Designing a small helical binder for a helix-turn-helix protein

The surface of a helical protein sets greasy side chains beside charged ones and leaves backbone groups exposed in its turns. A partner has to cover the nonpolar parts while replacing the hydrogen bonds that polar groups lose when water is pushed aside. Here that problem was posed by a helix-turn-helix protein from Burkholderiaceae. Every structure and ranking below was computed, and none was checked by experiment.

The target sequence was: METNTVVHPGFILRQLLKKRNISSKDFATELGESPAAISNIMTGKKSISVGLARKLSGFFADEENAADYTPLAWLTAQAKFDIEQHEREHAIEVAADENRFGMAACEGAREARFNG

The 93-residue starting binder was: SDDDDDADDADADAADDGGGGENNRMVTVLIKYIKKAIKLLKKSPTKKIIKILQDLIASVEELVAEGKLTDKNEKKAKRTIKKAKRKIKKALS

The two are predicted to dock like this:
């Protein structure tokens, strides 16, 4: 899980559920989601869907800071996390292979295979 | 506007109308991220970017399918989806 990703919005969800002392299984049942889907989101194996973002907002609407858990907030966090994750992997690949990066004129397709 | 959602959410009538407005906002945000991911795909055509784009495309397609988007946002969403799918296909070939 932590091998290729930073904090995922699913991890934030896990902290919220822990604070309320609710199991992810009971949470999934209450949302009408499969327990596997909720578990995968919490472990960073699956991105939060548009539909789940709405359900998350509704479930946490009774929180004191419910405005921080709107559907847009969940979706934005997911999108930003995914973009940030990609930038980090790209930067790592570039740093590991900076001599080959002089091939910028060769386009990205060959670059994707230059370690092979 | 968020106060209205909180106060009138009991019958979901404000949430339903706000749902249409929220859908247009969500699709706009998702379109921006899709465009950004396409740029990153061009610089670094990795499997992770492709998967991210596929997930974002599916979310936008859901919003389009709900039929609550304005004509403007629906056209923009469909155009962005087509472009993203084309770029993915190019990166895989």
């Amino acid at each position: 899980m932590e091998t290729n990703t930073v904090v995922h919005p699913g991890f934030i969800l896990r902290q919220l559920l822990k604070k309320r002392n609710i199991s992810s299984k009971d949470f999934a049942t209450e949302l009408g989601e499969s327990p596997a889907a909720i578990s995968n989101i919490m472990t960073g194996k699956k991105s939060i869907s548009v539909g789940l973002a709405r359900k998350l907002s509704g479930f946490f609407a009774d929180e004191e800071n419910a405005a921080d858990y709107t559907p847009l907030a969940w979706l934005t966090a997911q999108a930003k996390f995914d973009i940030e994750q990609h930038e980090r992997e790209h930067a790592i690949e570039v740093a590991a292979d900076e001599n080959r990066f002089g091939m910028a004129a060769c386009e990205g397709a060959r670059e994707a295979r230059f370690n092979g | 506007s968020d106060d209205d959602d909180d106060a009138d959410d009991a019958d979901a009538d404000a949430a339903d109308d706000g749902g249409g407005g929220e859908n247009n906002r969500m699709v706009t945000v998702l379109i921006k991220y899709i465009k950004k991911a396409i740029k990153l795909l061009k610089k670094s055509p990795t499997k992770k970017i492709i998967k991210i784009l596929q997930d974002l495309i599916a979310s936008v397609e859901e919003l389009v399918a709900e039929g609550k988007l304005t004509d403007k946002n629906e056209k923009k969403a469909k155009r962005t989806i087509k472009k993203a799918k084309r770029k993915i296909k190019k990166a895989l070939s």

The starting design had no reliable predicted placement on the target. Each step was made from the best design so far and compared with it, and substitutions always refer to the binder.

The first step combined p.Ser44Trp and p.Lys48Glu, and it ranked lower. It put a large aromatic ring in a loop and reversed a charge in helix 3. Neither version settled on the target, so contacts could not explain the result.

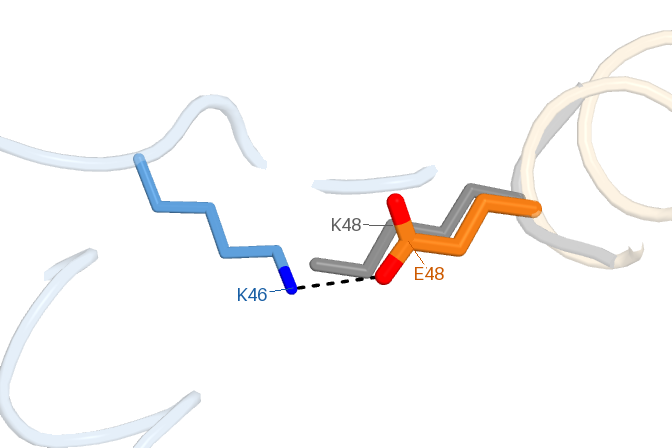
The p.Lys48Glu substitution near target Lys46, with the old binder laid onto the new pose, the old side chain gray, the new one orange and target residues blue. Here and below, any dashes link polar atoms that lie close in one sampled model; the text goes by what most predictions agree on, which may be fewer bonds.

Next came p.Asn23Trp, p.Met26Asp, p.Tyr33Leu and p.Lys43Asp, which together ranked lower. All lay in helix 2, where the added aspartates may have been unhelpful, since aspartate is a poor helix former. The binder's position remained uncertain.

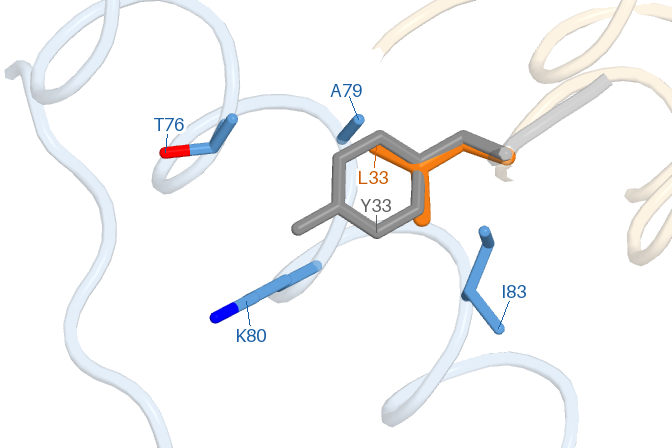
The p.Tyr33Leu substitution with target Thr76, Ala79, Lys80 and Ile83.

A set of p.Met26Arg, p.Tyr33Phe, p.Lys48Arg and p.Glu66Ile also ranked lower. The changes at 33 and 48 were conservative, while the others exchanged nonpolar and charged character. There was still no dependable interface to interpret.

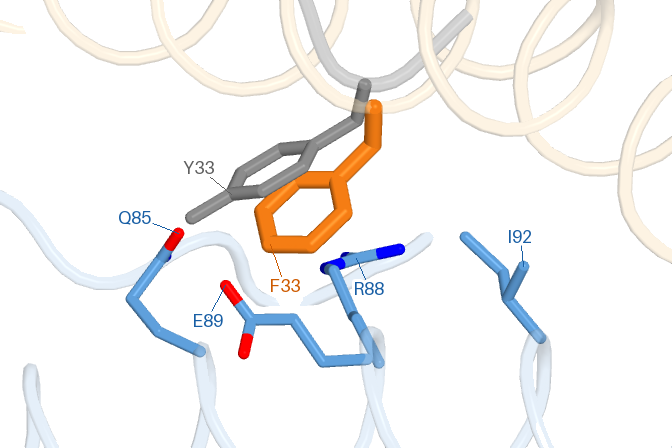
The p.Tyr33Phe substitution near target Gln85, Arg88, Glu89 and Ile92, with the old binder laid onto the new pose.

With p.Asn23Tyr, p.Leu30Met, p.Leu40Met and p.Asp55Glu, the ranking stayed about level. The methionines kept their positions nonpolar, and glutamate kept the negative charge at 55. No trustworthy arrangement emerged.

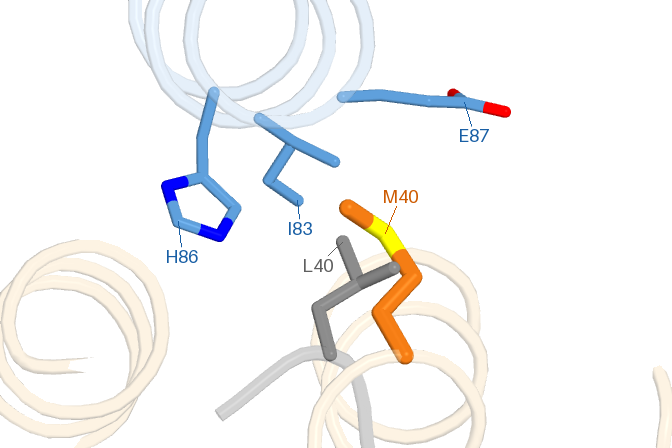
The p.Leu40Met substitution with target Ile83, His86 and Glu87.

The combination of p.Leu30Tyr, p.Tyr33Met, p.Thr46Glu and p.Ile52His ranked lower. It shifted an aromatic ring along helix 2 and made position 52 more polar, again without a settled placement. The starting sequence remained the best design so far.

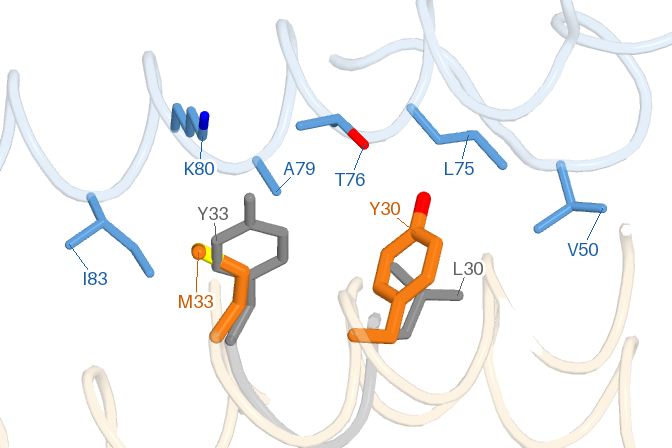
The p.Tyr33Met and p.Leu30Tyr substitutions with target Val50, Leu75, Thr76, Ala79, Lys80 and Ile83.

The pair p.Gly18Gln and p.Asp55Asn ranked far higher and was carried forward. The binder now had a well-defined predicted position, with helices 2 and 3 against the target. Its Asn55 rested on target Ser47, while Gln18, in a loop, made no lasting contact. Aspartate is costly to bury without a positive partner, so a neutral amide of similar shape may have suited this spot better. Replacing glycine could also have restrained the loop, and the two effects were not separated.

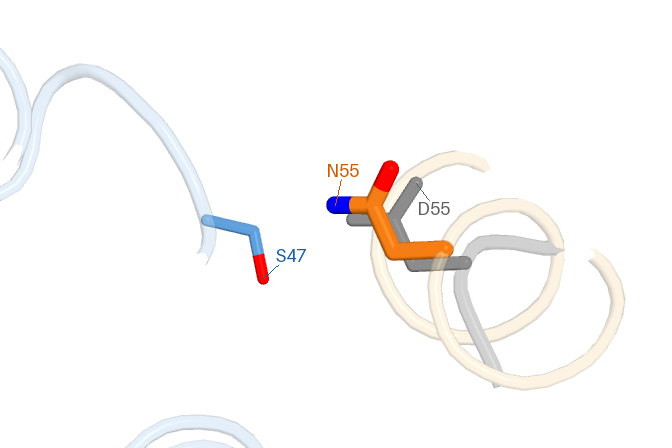
The p.Asp55Asn substitution with target Ser47.

Adding p.Ser1Tyr, p.Lys36Tyr, p.Lys48Leu and p.Glu62Met gave a design that ranked lower. Position 1 stayed clear of the target, and Tyr36 met target Ile83 as lysine had. Leu48 still lay against target His86 but could not keep lysine's salt bridge to Glu89. Met62 still covered target Val50 but lost glutamate's hydrogen bond to the Gly51 backbone. Elsewhere, binder Ile52 reached target Ile83 and binder Val29 left target Thr76. Polar pairings had been given up for little new packing, a possible source of the decline.

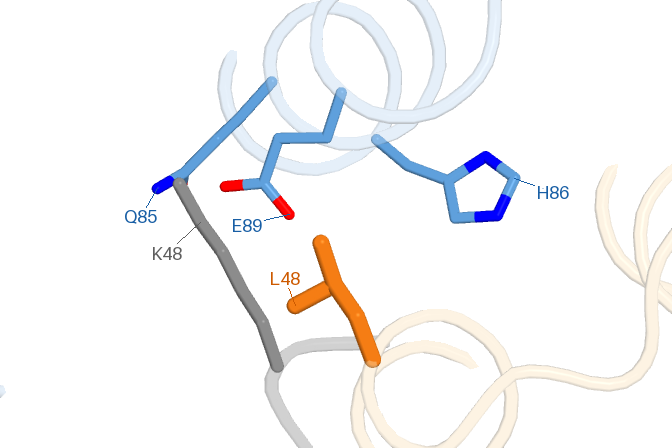
The p.Lys48Leu substitution with target Gln85, His86 and Glu89.

The step made of p.Tyr33Val and p.Glu62Tyr ranked far lower. Binder Tyr33 had spanned target Ala79, Lys80 and Ile83, whereas the short valine no longer reached Lys80. Tyr62 stayed on target Val50 without the bond to Gly51, and binder Val29 again lost target Thr76. A broad ring can cover methyl groups and the hydrocarbon stem of a lysine at once, so its removal was a plausible cause, though either substitution could have contributed.

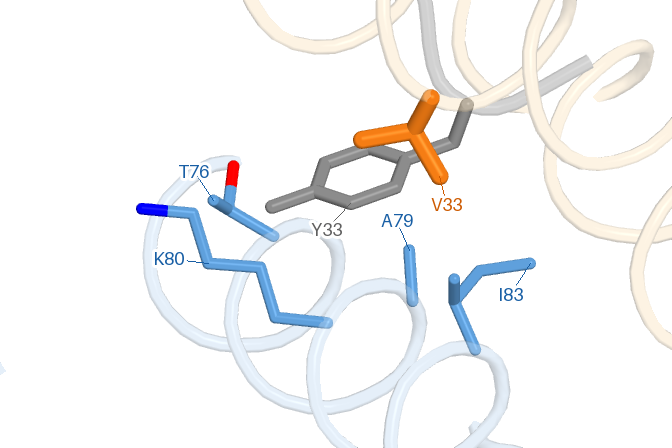
The p.Tyr33Val substitution with target Thr76, Ala79, Lys80 and Ile83.

Together, p.Lys36Leu, p.Leu40Tyr, p.Lys48Ser and p.Ser59Asn ranked higher and became the best design so far. Leu36 kept the contact with target Ile83. Tyr40 retained leucine's contacts with target Ile83 and Glu87, extended to His86 and formed a hydrogen bond with Glu87. Ser48 gave up the salt bridge to target Glu89 and hydrogen-bonded to His86, as binder Thr46 ceased to do so.

Farther along helix 3, Ser59 had only grazed target Val50 and Leu75. The longer Asn59 fitted against Ser49 and Val50 and hydrogen-bonded to the backbone of Ile48 and Val50, all on the target. An amide both donates and accepts hydrogen bonds, which suits exposed backbone at the start of a helix. Binder Leu30 also gained target Leu75. The new polar pairings probably helped, but the credit belonged to the set as a whole.

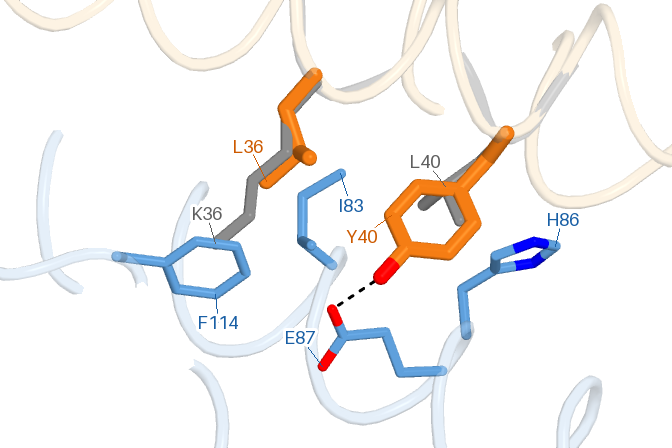
The p.Leu40Tyr and p.Lys36Leu substitutions with target Ile83, His86, Glu87 and Phe114.

A variant carrying p.Ala37Val, p.Tyr40Ser, p.Thr46Tyr and p.Glu66Tyr ranked lower. Val37 sat more firmly on target Ile83 than alanine had, and Tyr46 reached His90 as well as His86. Ser40, however, only brushed target Glu87, losing the ring's packing and its hydrogen bond. Tyr66 leaned on target Arg54 in place of a salt bridge. The added contacts apparently did not repay these losses, of which the one at 40 was the most extensive.

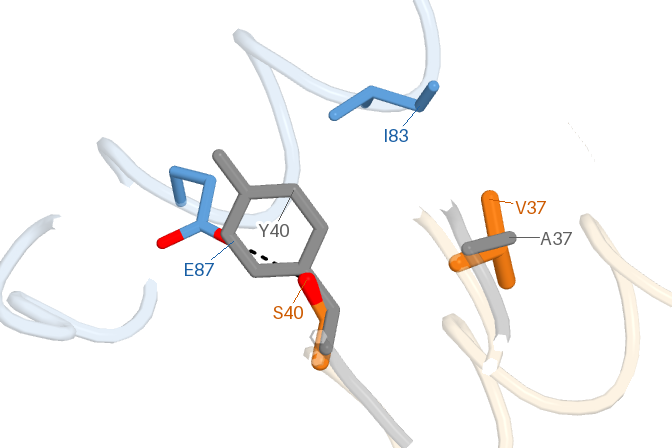
The p.Tyr40Ser and p.Ala37Val substitutions with target Ile83 and Glu87, with the old binder laid onto the new pose.

The substitutions p.Met26Phe and p.Ile49Leu ranked lower as a pair. Phe26 touched the same target residues as methionine, Pro71, Leu72 and Leu75, and Leu49 stayed on His86. The differences lay elsewhere: binder Glu22, Leu30 and Tyr40 lost their packing on target Pro71, Leu75 and His86, respectively, although Thr46 regained its bond to His86. A rigid ring replacing flexible methionine, or the altered branching at 49, may have nudged the helices out of their fit.

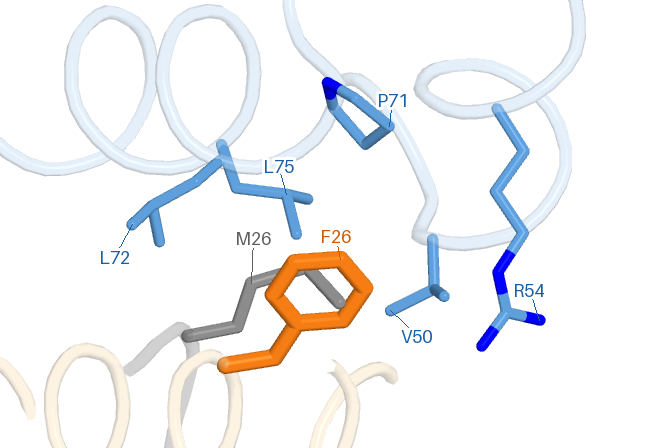
The p.Met26Phe substitution with target Val50, Arg54, Pro71, Leu72 and Leu75.

Combining p.Tyr33Leu, p.Ser48Asn, p.Ile49His and p.Asn59Leu produced a design that ranked far lower. Asn48 and His49 both stayed with target His86, but Leu33 only skimmed the patch that tyrosine had covered. Leu59 lay on target Ser49, Val50 and Leu75, yet had no side-chain group able to keep asparagine's backbone hydrogen bonds. Binder Glu62 picked up a bond to the Val50 backbone, while Met26 lost target Leu75 and Tyr40 lost His86. The likeliest reading was that leucine matched neither the breadth of the ring nor the polarity of the amide.

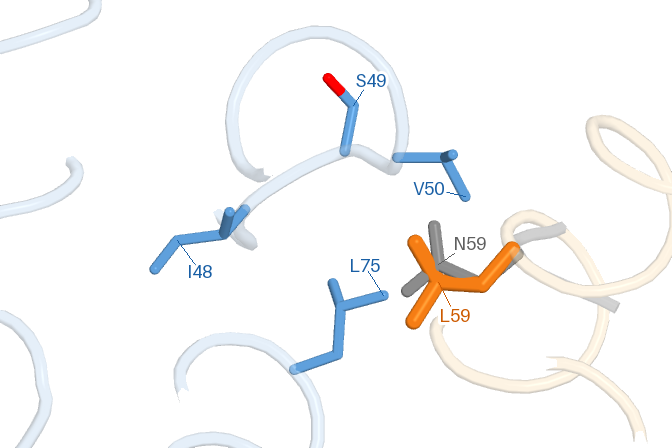
The p.Asn59Leu substitution with target Ile48, Ser49, Val50 and Leu75.

On its own, p.Lys35Gln ranked higher and was kept. Neither residue at this helix 2 position made a persistent contact with the target, so the interface did not explain the gain. Removing a charge from a lysine-rich helix may have eased repulsion within the binder.

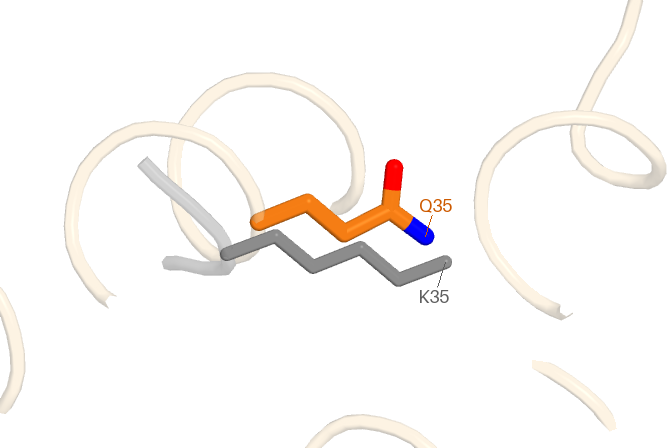
The p.Lys35Gln substitution, with no target residue close enough to be drawn.

With p.Tyr40Phe, p.Ile52Asn, p.Glu62Ser and p.Glu66Ser, the design ranked far lower and no longer had a reliable placement. The changes removed the hydroxyl that had bonded to target Glu87, the isoleucine lying on Asp82 and His86, the glutamate lying on Val50 and the salt bridge to Arg54. Weakening both ends of the interface at once may have been too much, but no single loss could be blamed.

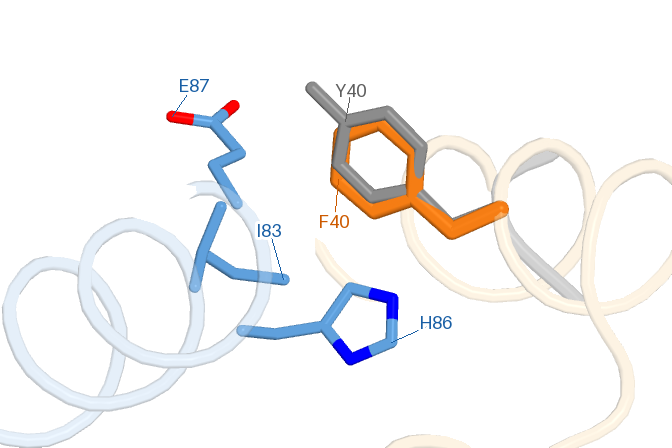
The p.Tyr40Phe substitution with target Ile83, His86 and Glu87, with the variant laid onto the earlier design's pose.

The single substitution p.Tyr33Trp ranked about the same and was not adopted. Tryptophan covered target Ala79, Lys80 and Ile83 just as tyrosine had. Set beside the valine and leucine variants, this suggested that a broad aromatic face mattered more than the tyrosine hydroxyl, and that further bulk added little.

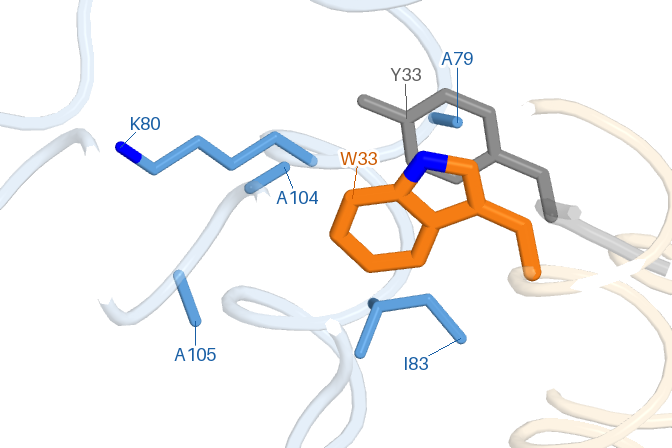
The p.Tyr33Trp substitution with target Ala79, Lys80, Ile83, Ala104 and Ala105, with the old binder laid onto the new pose.

Introducing p.Gln54Arg left the ranking essentially unchanged, and glutamine was retained. Neither side chain at this helix 3 position engaged the target consistently, so the new charge had no evident partner there.

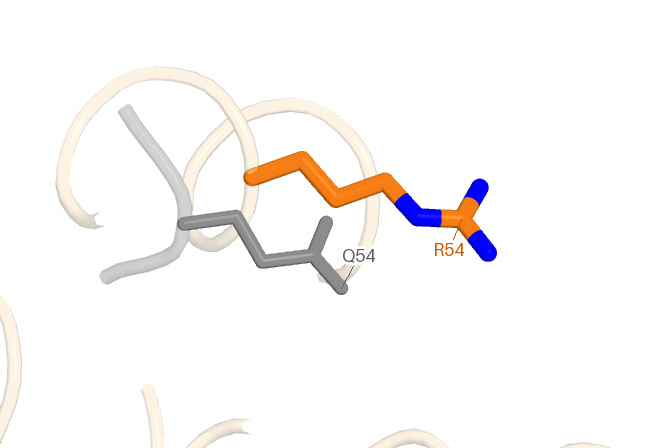
The p.Gln54Arg substitution, with no target residue near enough to be drawn.

The group p.Leu36Gly, p.Ile49Arg, p.Ile52Ser and p.Glu66Asp ranked lower, despite new polar contacts. Arg49 remained on target His86, bonded to its backbone and formed salt bridges with Glu89 and Glu93. Ser52 stayed on target Asp82 and replaced isoleucine's packing on His86 with a hydrogen bond, while binder Ser48 switched its bond from His86 to Glu89. Asp66 kept the salt bridge to target Arg54, and position 36 only grazed Ile83 before and after. Exposed salt bridges often yield little against water, and they may not have offset a helix-loosening glycine and the loss of two isoleucines.

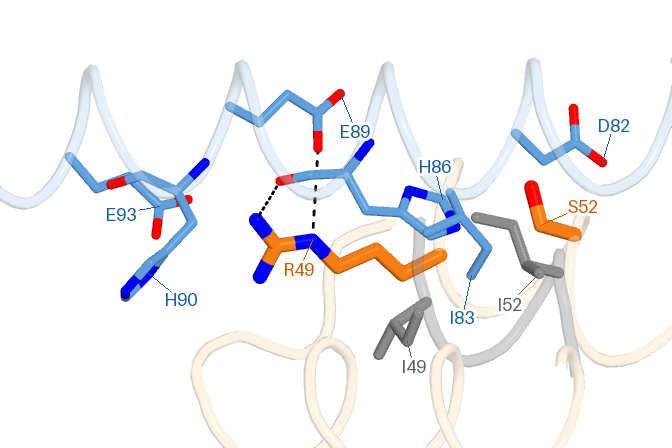
The p.Ile49Arg and p.Ile52Ser substitutions with target Asp82, Ile83, His86, Glu89, His90 and Glu93.

Tested alone, p.Glu66Leu ranked about level and was not kept. The salt bridge to target Arg54 disappeared, and leucine made only glancing contact with Val50 and Arg54. This ion pair therefore seemed dispensable, which made its loss a weaker explanation for the earlier declines.

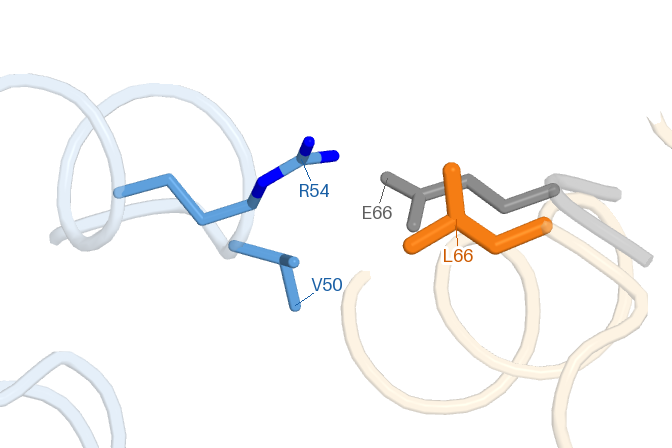
The p.Glu66Leu substitution with target Val50 and Arg54, with the old binder laid onto the new pose.

The best design overall carried p.Gly18Gln, p.Lys35Gln, p.Lys36Leu, p.Leu40Tyr, p.Lys48Ser, p.Asp55Asn and p.Ser59Asn. It ranked far higher than the start and had a confidently predicted interface.

Its sequence was: SDDDDDADDADADAADDQGGGENNRMVTVLIKYIQLAIKYLKKSPTKSIIKILQNLIANVEELVAEGKLTDKNEKKAKRTIKKAKRKIKKALS

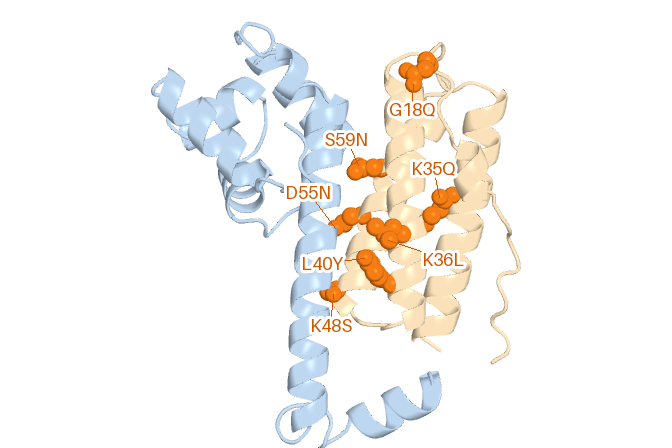
The whole final complex, with the target pale blue, the binder pale orange and side chains that differ from the start as orange spheres.

The predictions favored a binder that covered the target's nonpolar strip with helix 2. Binder Met26, Val29 and Leu30 lay over the patch formed by target Pro71, Leu72 and Leu75. Position 33 suited a large aromatic, tyrosine or tryptophan, across target Ala79, Lys80 and Ile83, and Tyr40 joined packing on Ile83 and His86 to a hydrogen bond with Glu87.

On helix 3, the favored design set neutral amides against the target's loop, with Asn55 at Ser47 and Asn59 bonded to the backbone of Ile48 and Val50. Binder Ser48, Ile49 and Ile52 gathered around target His86, while Glu62 and Leu63 covered Val50. Away from the interface, glutamine was preferred to lysine at 35, and position 66 tolerated losing its charge.

The predictions argued against aliphatic replacements at 33, removing the hydroxyl or ring at 40, leucine at 59, phenylalanine at 26, and trading the isoleucines at 49 and 52 for polar residues. These cautions all came from grouped substitutions and remained inferences. Close packing and well-placed neutral hydrogen bonds appeared to count for more in predicted binding than additional salt bridges did.